# A helical minibinder against a bacterial anticodon-binding domain

An arginine projects from a helix of our target, offering a binder both a positive charge to pair with and a long side chain to lean against. It belongs to a bacterial aminoacyl-tRNA synthetase class I anticodon-binding domain-containing protein, and we approach it with a 94-residue minibinder.

Here is the target, possibly one domain of the full protein: MIVKTLQERAKTIREMAEGAAFYFRETIEYDPKAAEKFLTADSAPLFDSLAERLTALEGFTEAEIEKVFNSIMEETGLKLGKIAQPVRVALTGTTISPGIFETMEALGKEATLGRLKAASKHAMGPAGA

And here is the starting binder: SKAEEIKKRMIEAADELTELLKEGKLEEAEKLIKKAEKFAEEVRKEVSDTMEIAMEYFLPAGAALVEEHKKVGGFSKRIERNLKEIRSILESAD

Predicted structure:
Amino acid sequence: MIVKTLQERAKTIREMAEGAAFYFRETIEYDPKAAEKFLTADSAPLFDSLAERLTALEGFTEAEIEKVFNSIMEETGLKLGKIAQPVRVALTGTTISPGIFETMEALGKEATLGRLKAASKHAMGPAGA
Amino acid sequence: SKAEEIKKRMIEAADELTELLKEGKLEEAEKLIKKAEKFAEEVRKEVSDTMEIAMEYFLPAGAALVEEHKKVGGFSKRIERNLKEIRSILESAD
């Protein structure tokens, strides 16, 4: 009984580690200047909140993604640039990209969420969140 | 102040780009991007780090939208949305 339960927990932990490794194998390299400016402790709550809302989307389109950003802007009072620049660095590693919504749709939901999670962990330092 | 004037000029450049693209004045839009590049180089050390990064975004993004306009033959909703994003990034720079 107890031995079987410990074996099941070990399998679950292994599966979680393998899933996390998949996301980290696809992590991008950050431009040091952009990461220093935008992947800060202040940005981590933004990445976490955005990831949570994007998870709930049924369709991962530019229009639906833009609605999520609009909701965050309304709730926080932040202008789009204050949200878009940290997110752009999280997704691409730089501040130079075509458009944030087009980039997110092209990456797809899974890759976008993985990069937001990695950026939040980077912003919080080695301890991660 | 000097920083506020520089920010104002970059926002004005973004607004002018928007109008030129709406009017299909592509040669003038290209010249505007080149002038903004030269101005950004001249003032780079006089602006905040966030404003420098905003200018580094605006210049290639603006140039890309001129090229997209050429390809699609007009001022699309996608071009309009991306120009609004550029303006917002410049406004948000400290």
């Amino acid at each position: 009984m107890i031995v079987k339960t410990l074996q099941e927990r070990a399998k679950t932990i292994r599966e979680m580690a393998e899933g996390a490794a998949f996301y980290f194998r696809e992590t991008i390299e950050y431009d040091p200047k952009a990461a220093e400016k935008f992947l800060t402790a202040d940005s981590a709550p933004l990445f976490d909140s955005l990831a949570e809302r994007l998870t709930a989307l049924e369709g991962f389109t530019e229009a639906e993604i833009e609605k999520v950003f609009n909701s965050i802007m309304e709730e926080t009072g932040l202008k789009l640039g204050k949200i878009a620049q940290p997110v752009r660095v999280a997704l691409t590693g730089t501040t130079i990209s075509p458009g944030i919504f087009e980039t997110m749709e092209a990456l797809g939901k899974e890759a976008t969420l993985g990069r937001l999670k990695a950026a939040s962990k980077h912003a919080m330092g080695p301890a991660g969140a | 102040s000097k920083a506020e004037e520089i920010k104002k000029r970059m926002i004005e450049a973004a607004d002018e780009l928007t109008e030129l693209l709406k009017e299909g004045k592509l040669e003038e839009a290209e010249k505007l991007i080149k002038k903004a590049e030269k101005f950004a180089e001249e003032v780079r050390k006089e602006v905040s780090d966030t404003m420098e990064i905003a200018m580094e975004y605006f210049l290639p993004a603006g140039a890309a939208l001129v090229e997209e306009h050429k390809k699609v033959g007009g001022f699309s909703k996608r071009i309009e949305r991306n120009l609004k994003e550029i303006r917002s990034i410049l406004e948000s720079a400290d």

Every structure here is predicted, and every verdict on binding is computed from the modelled interface rather than measured.

Our arginine is target R88. At the start, Y57 on binder helix 3 rests against it, and E85 on binder helix 4 forms a salt bridge with it. Helix 3 also meets target K33, K37, F38 and T95, while helix 4 runs from target E62 and E102 to G81 and K82. A script chooses the changes, and we compare each candidate with the working design, the best one so far.

## Where helices 3 and 4 meet the target

We begin with I53->T + R78->P, which ranks far lower than the start. Binder I53, on helix 3, lies against target K37, F38 and T95, and binder R78, on helix 4, pairs with target E102. Threonine offers less nonpolar surface, while proline removes a charge and may distort the helix. Either could matter, but the candidate has no reliable placement to inspect.

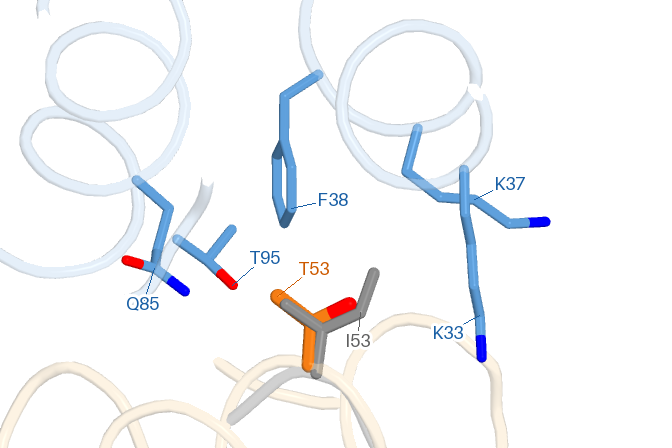
I53->T overlaid on the earlier pose, with the old side chain gray, the new one orange, and target K33, K37, F38 and T95 blue. Here and below, any dashes link polar atoms that lie close in one sampled model; some don't hold up in repeat predictions, and the text doesn't count them.

Next comes E52->Y + R81->K, predicted to be very damaging. Binder E52 ordinarily pairs with target K33, and binder R81 bridges target E62 and E102 while touching F101. Tyrosine gives up the charge; lysine keeps its own but lacks arginine's broad hydrogen-bonding tip. The resulting complex is too uncertain to tell these effects apart.

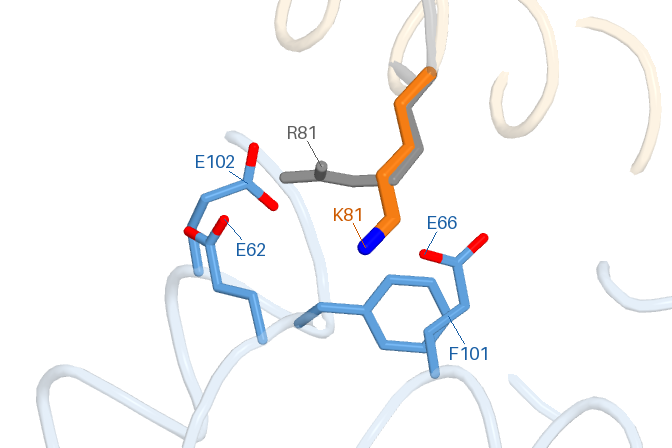
R81->K overlaid on the earlier pose, near target E62, E66, F101 and E102.

What about E56->Y + I89->Y? It underperforms badly in silico. Binder E56 only grazes target K33 and I96, while binder I89, on helix 4, sits against target Q85. The bulky rings may not fit, although without a dependable pose that remains a guess.

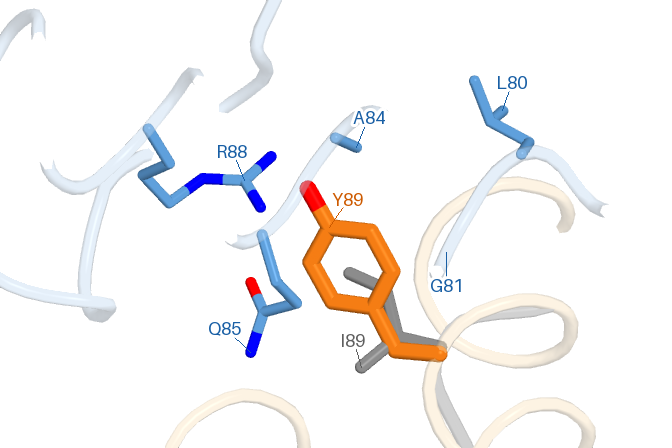
I89->Y overlaid on the earlier pose, near target G81, A84, Q85 and R88.

With R81->K + E85->N, the candidate ranks far lower. Besides pairing with target R88, binder E85 touches target L80 and I100 and hydrogen-bonds to the I100 backbone. Asparagine is shorter and neutral, so it probably cannot do all this. No clear pose emerges, and the accompanying lysine prevents us from blaming either change alone.

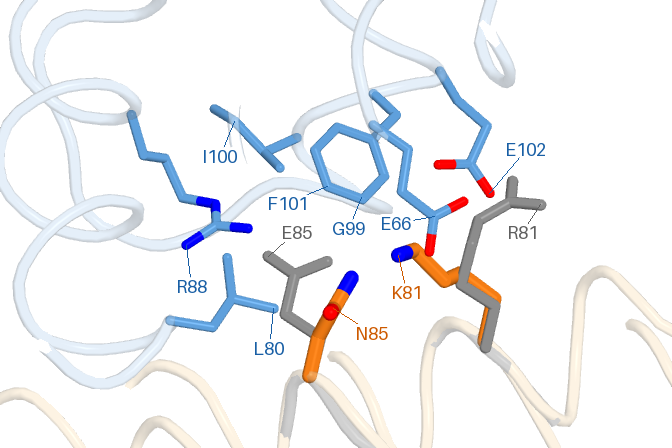
R81->K + E85->N overlaid on the earlier pose, near target L80, R88, I100, F101 and E102.

Now take R44->K + A64->S, which ranks higher and becomes the working design. Binder position 44, on helix 2, has no lasting contact before or after. On helix 3, the new S64 meets target A10, where alanine had no steady partner. Elsewhere, binder R78 gains a salt bridge to target E62 and binder E85 reaches target A84, while binder I53 leaves target K37. The binder may be settling differently, but neither change can claim that alone.

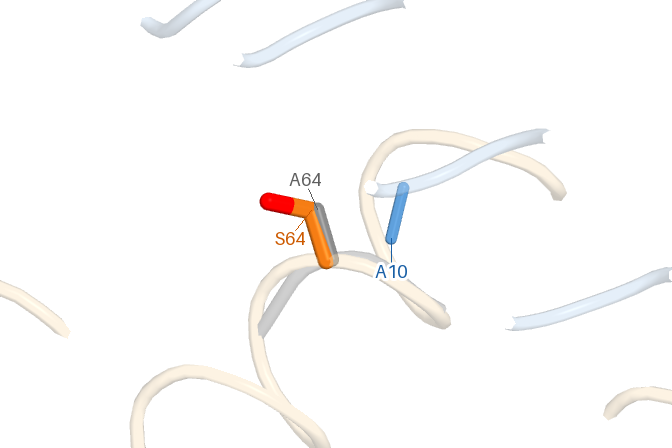
A64->S beside target A10, with the old binder overlaid on the new pose.

The pair E30->Q + R78->L is expected to hurt greatly. Binder E30, on helix 2, has no regular partner, whereas binder R78 now pairs with target E62 and E102. Leucine cannot answer those negative charges, which makes it the likelier culprit, though the changes come together and the candidate's placement is unresolved.

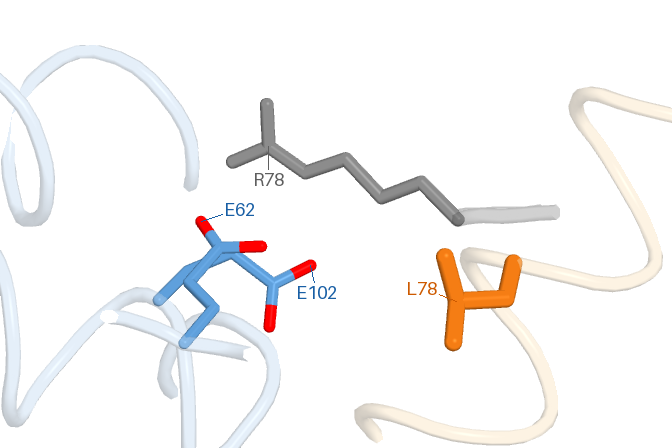
R78->L overlaid on the earlier pose, beside target E62 and E102.

## Around target F38 and R88

On its own, I53->F outperforms the working design by a wide margin in silico, and we carry it forward. Isoleucine touches target F38 and T95; phenylalanine keeps both and extends to K33, A34 and K37. Binder I89 also picks up target G81. The ring seems to cover this patch more fully, helped by the fact that lysines have nonpolar stems beneath their charged tips.

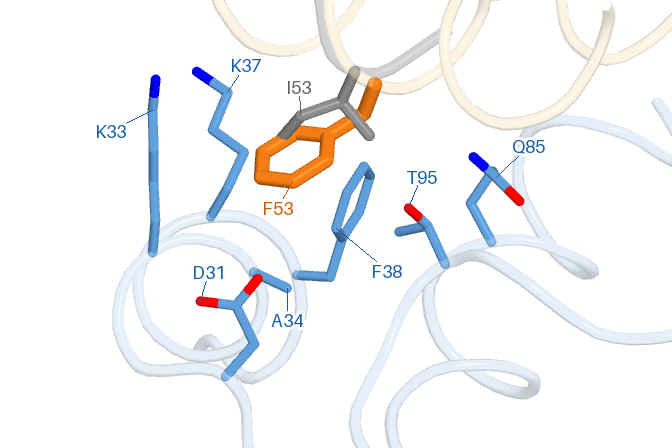
I53->F among target K33, A34, K37, F38 and T95.

The same side chain on helix 4, E85->F, is predicted to be severely damaging. A phenyl ring can reproduce neither glutamate's salt bridge to target R88 nor its hydrogen bond to the target I100 backbone, and the binder finds no convincing position. Despite nonpolar neighbours such as target L80, this spot apparently needs those polar bonds.

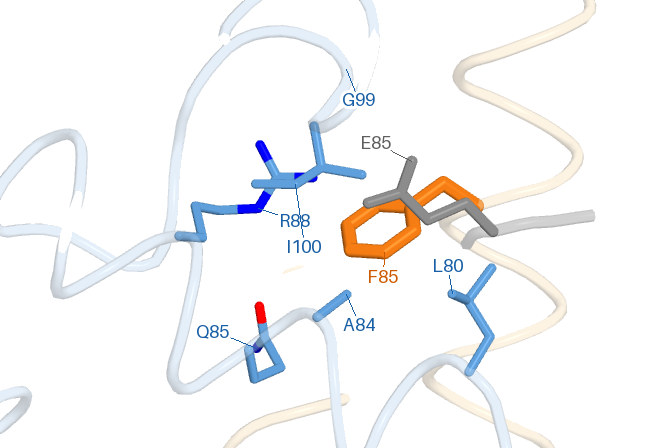
E85->F among target L80, A84, R88, G99 and I100.

## The rim near target G81

Our next candidate, K34->Q + S88->N, ranks much lower. On helix 4, binder S88 hydrogen-bonds to the backbone of target G81; asparagine instead leans on target L80, and binder I89 loses G81 too. On helix 2, binder Q34 merely brushes target L6, where lysine had no stable contact. A small hydroxyl may suit the close approach to the backbone, though the pair does not isolate that.

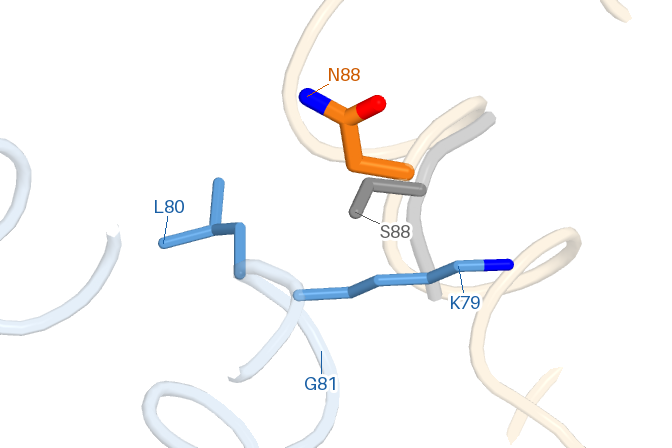
S88->N beside target K79, L80 and G81.

Then E37->S + S92->W is predicted to be tolerated, ranking about level, so the working design stays. Binder position 37 loosens its contact with target L6, and binder position 92 moves from target G81 and K82 to K79. Helix 3 gains contacts with target L6, I13 and R14, while binder R81 loses target F101. Perhaps the gains and losses cancel.

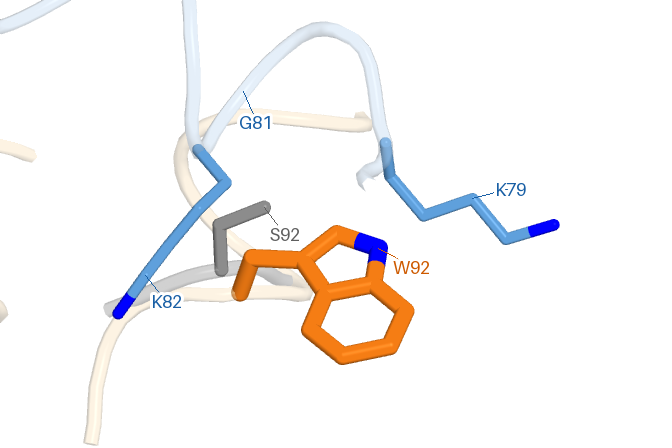
S92->W beside target K79, G81 and K82.

## The target's N-terminal stretch

Consider P60->V + E67->I, both on helix 3. This pair is predicted to be advantageous, and we keep it. Binder P60 touches target R9, A10 and I13; valine retains R9 and I13 and trades A10 for L6 and I96. Binder I67 lies along target A10, K11 and R14, where glutamate had no consistent contact. Binder Y57 also gains a hydrogen bond to the target S97 backbone. Removing proline may relax the helix, and isoleucine adds nonpolar surface, but we cannot divide the credit.

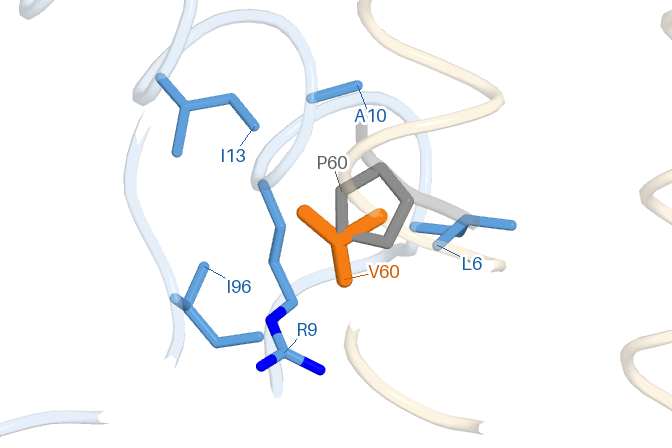
P60->V among target L6, R9, A10, I13 and I96.

Next door, L59->V is expected to hurt substantially. Binder L59 reaches target L6, whereas the shorter valine only skims target R9. Binder V60 also loses L6, and the salt bridge to R9 passes from binder E56 to binder E37. Leucine's reach may help seat this whole stretch of helix.

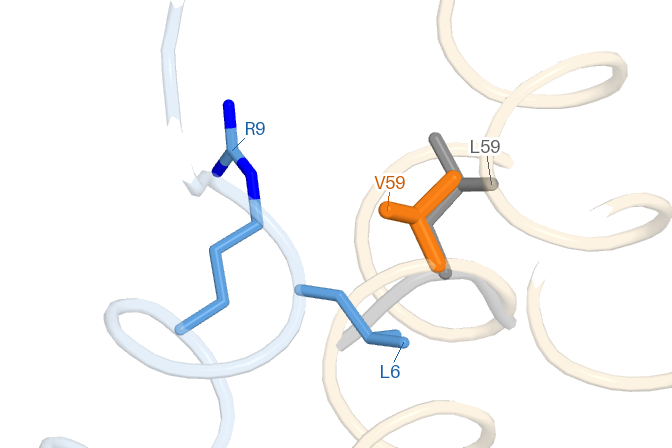
L59->V beside target L6 and R9.

## Target K33 and the loop from T95 to G99

We turn to F53->T + N82->Y, which strongly underperforms in silico. Threonine keeps target F38 and T95 but gives up K33 and A34, and binder D49 and E52 lose their salt bridges to K33. On helix 4, binder N82 hydrogen-bonds to target E102 and the G99 backbone; tyrosine simply rests against target P98 and G99. Both the smaller footprint and the missing hydrogen bonds could contribute.

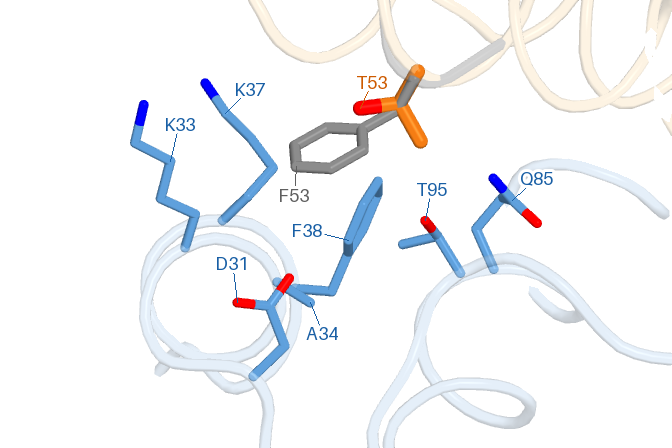
F53->T among target K33, A34, K37, F38 and T95.

How does E85->H fare? It ranks far lower. Histidine can form hydrogen bonds, but it has no negative charge for target R88, and its ring may fit poorly against the target I100 backbone. There is no trustworthy pose, yet the result agrees with the asparagine and phenylalanine candidates in suggesting that the carboxylate matters.

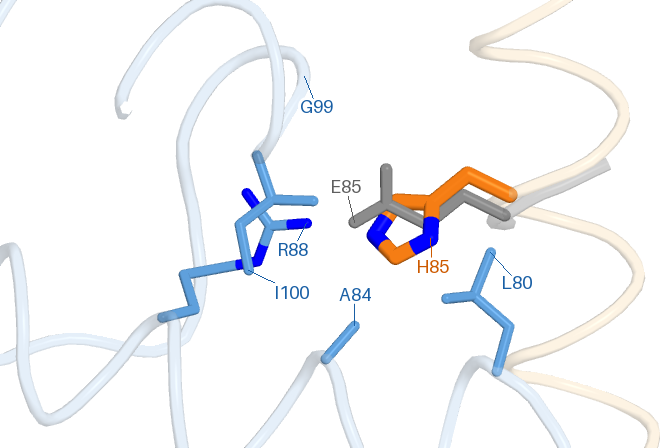
E85->H among target L80, A84, R88, G99 and I100.

A charge reversal on helix 3, E52->R, ranks about the same and is not adopted. Arginine has no persistent partner, and the salt bridges from binder positions 52 and 49 to target K33 both disappear. Those pairings seem dispensable, perhaps because water readily replaces them around a flexible lysine.

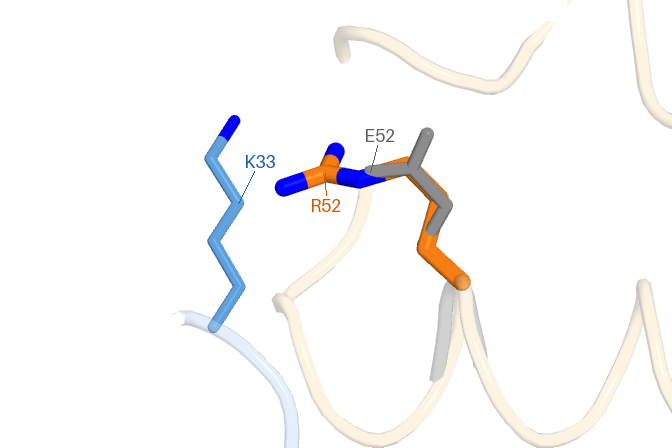
E52->R beside target K33.

The combination F53->L + V60->D is predicted to be highly damaging. Of the ring's target partners, leucine retains only T95. Aspartate pairs with target R9 and still touches I13, but abandons L6 and I96, and binder Y57 loses a hydrogen bond to the target P98 backbone. New charge pairing apparently cannot repay the packing lost across both sites.

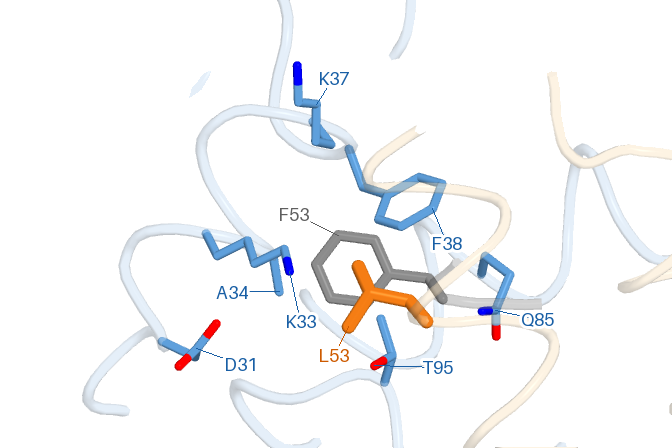
F53->L among target K33, A34, K37, F38 and T95.

With E56->I + N82->V, the candidate underperforms heavily in silico. In the working design, binder E56 now pairs with target R9 and touches I96, while binder N82 bonds to target G99 and E102. Neither nonpolar replacement can make those polar links, a plausible explanation that the uncertain placement leaves unconfirmed.

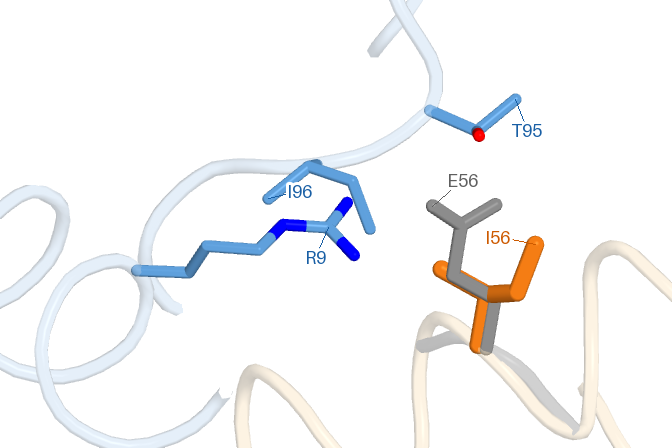
E56->I overlaid on the earlier pose, near target R9, T95 and I96.

## The whole interface

The best design overall carries R44->K + I53->F + P60->V + A64->S + E67->I. It ranks far higher than the start, and its interface is predicted with confidence.

Here is its sequence: SKAEEIKKRMIEAADELTELLKEGKLEEAEKLIKKAEKFAEEVKKEVSDTMEFAMEYFLVAGASLVIEHKKVGGFSKRIERNLKEIRSILESAD

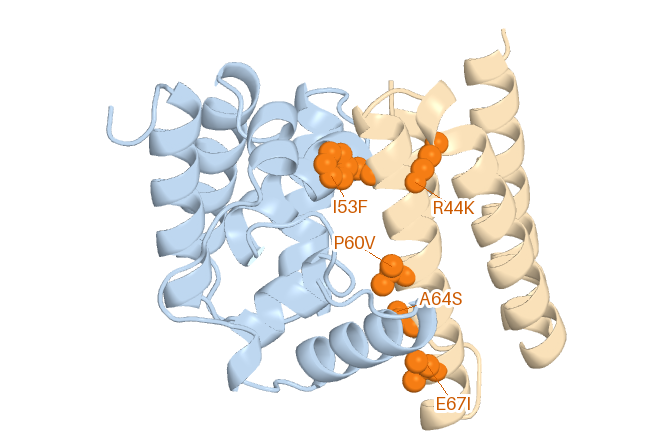
The final complex, with the target pale blue, the binder pale orange, and side chains that differ from the start as orange spheres.

So what does this target want? Along binder helix 3, the predictions favor nonpolar side chains with enough reach. The clearest cases are phenylalanine at 53, beside target F38, and leucine at 59, against target L6. Binder V60, S64 and I67 extend the contact along the target's N-terminal stretch, though each arrives with another change.

Along binder helix 4, the predictions favor specific polar partners, above all glutamate at 85 for target R88 and the I100 backbone. Paired changes suggest, less firmly, keeping binder R78 and R81 for the target's glutamates, and binder N82 and S88 for hydrogen bonds to its backbone.

Binder positions 37, 52 and 92 look more forgiving in the substitutions tried. What the predictions advise against is shrinking the nonpolar side chains at 53 and 59, replacing the carboxylate at 85, or trading helix 4's polar bonds for nonpolar bulk.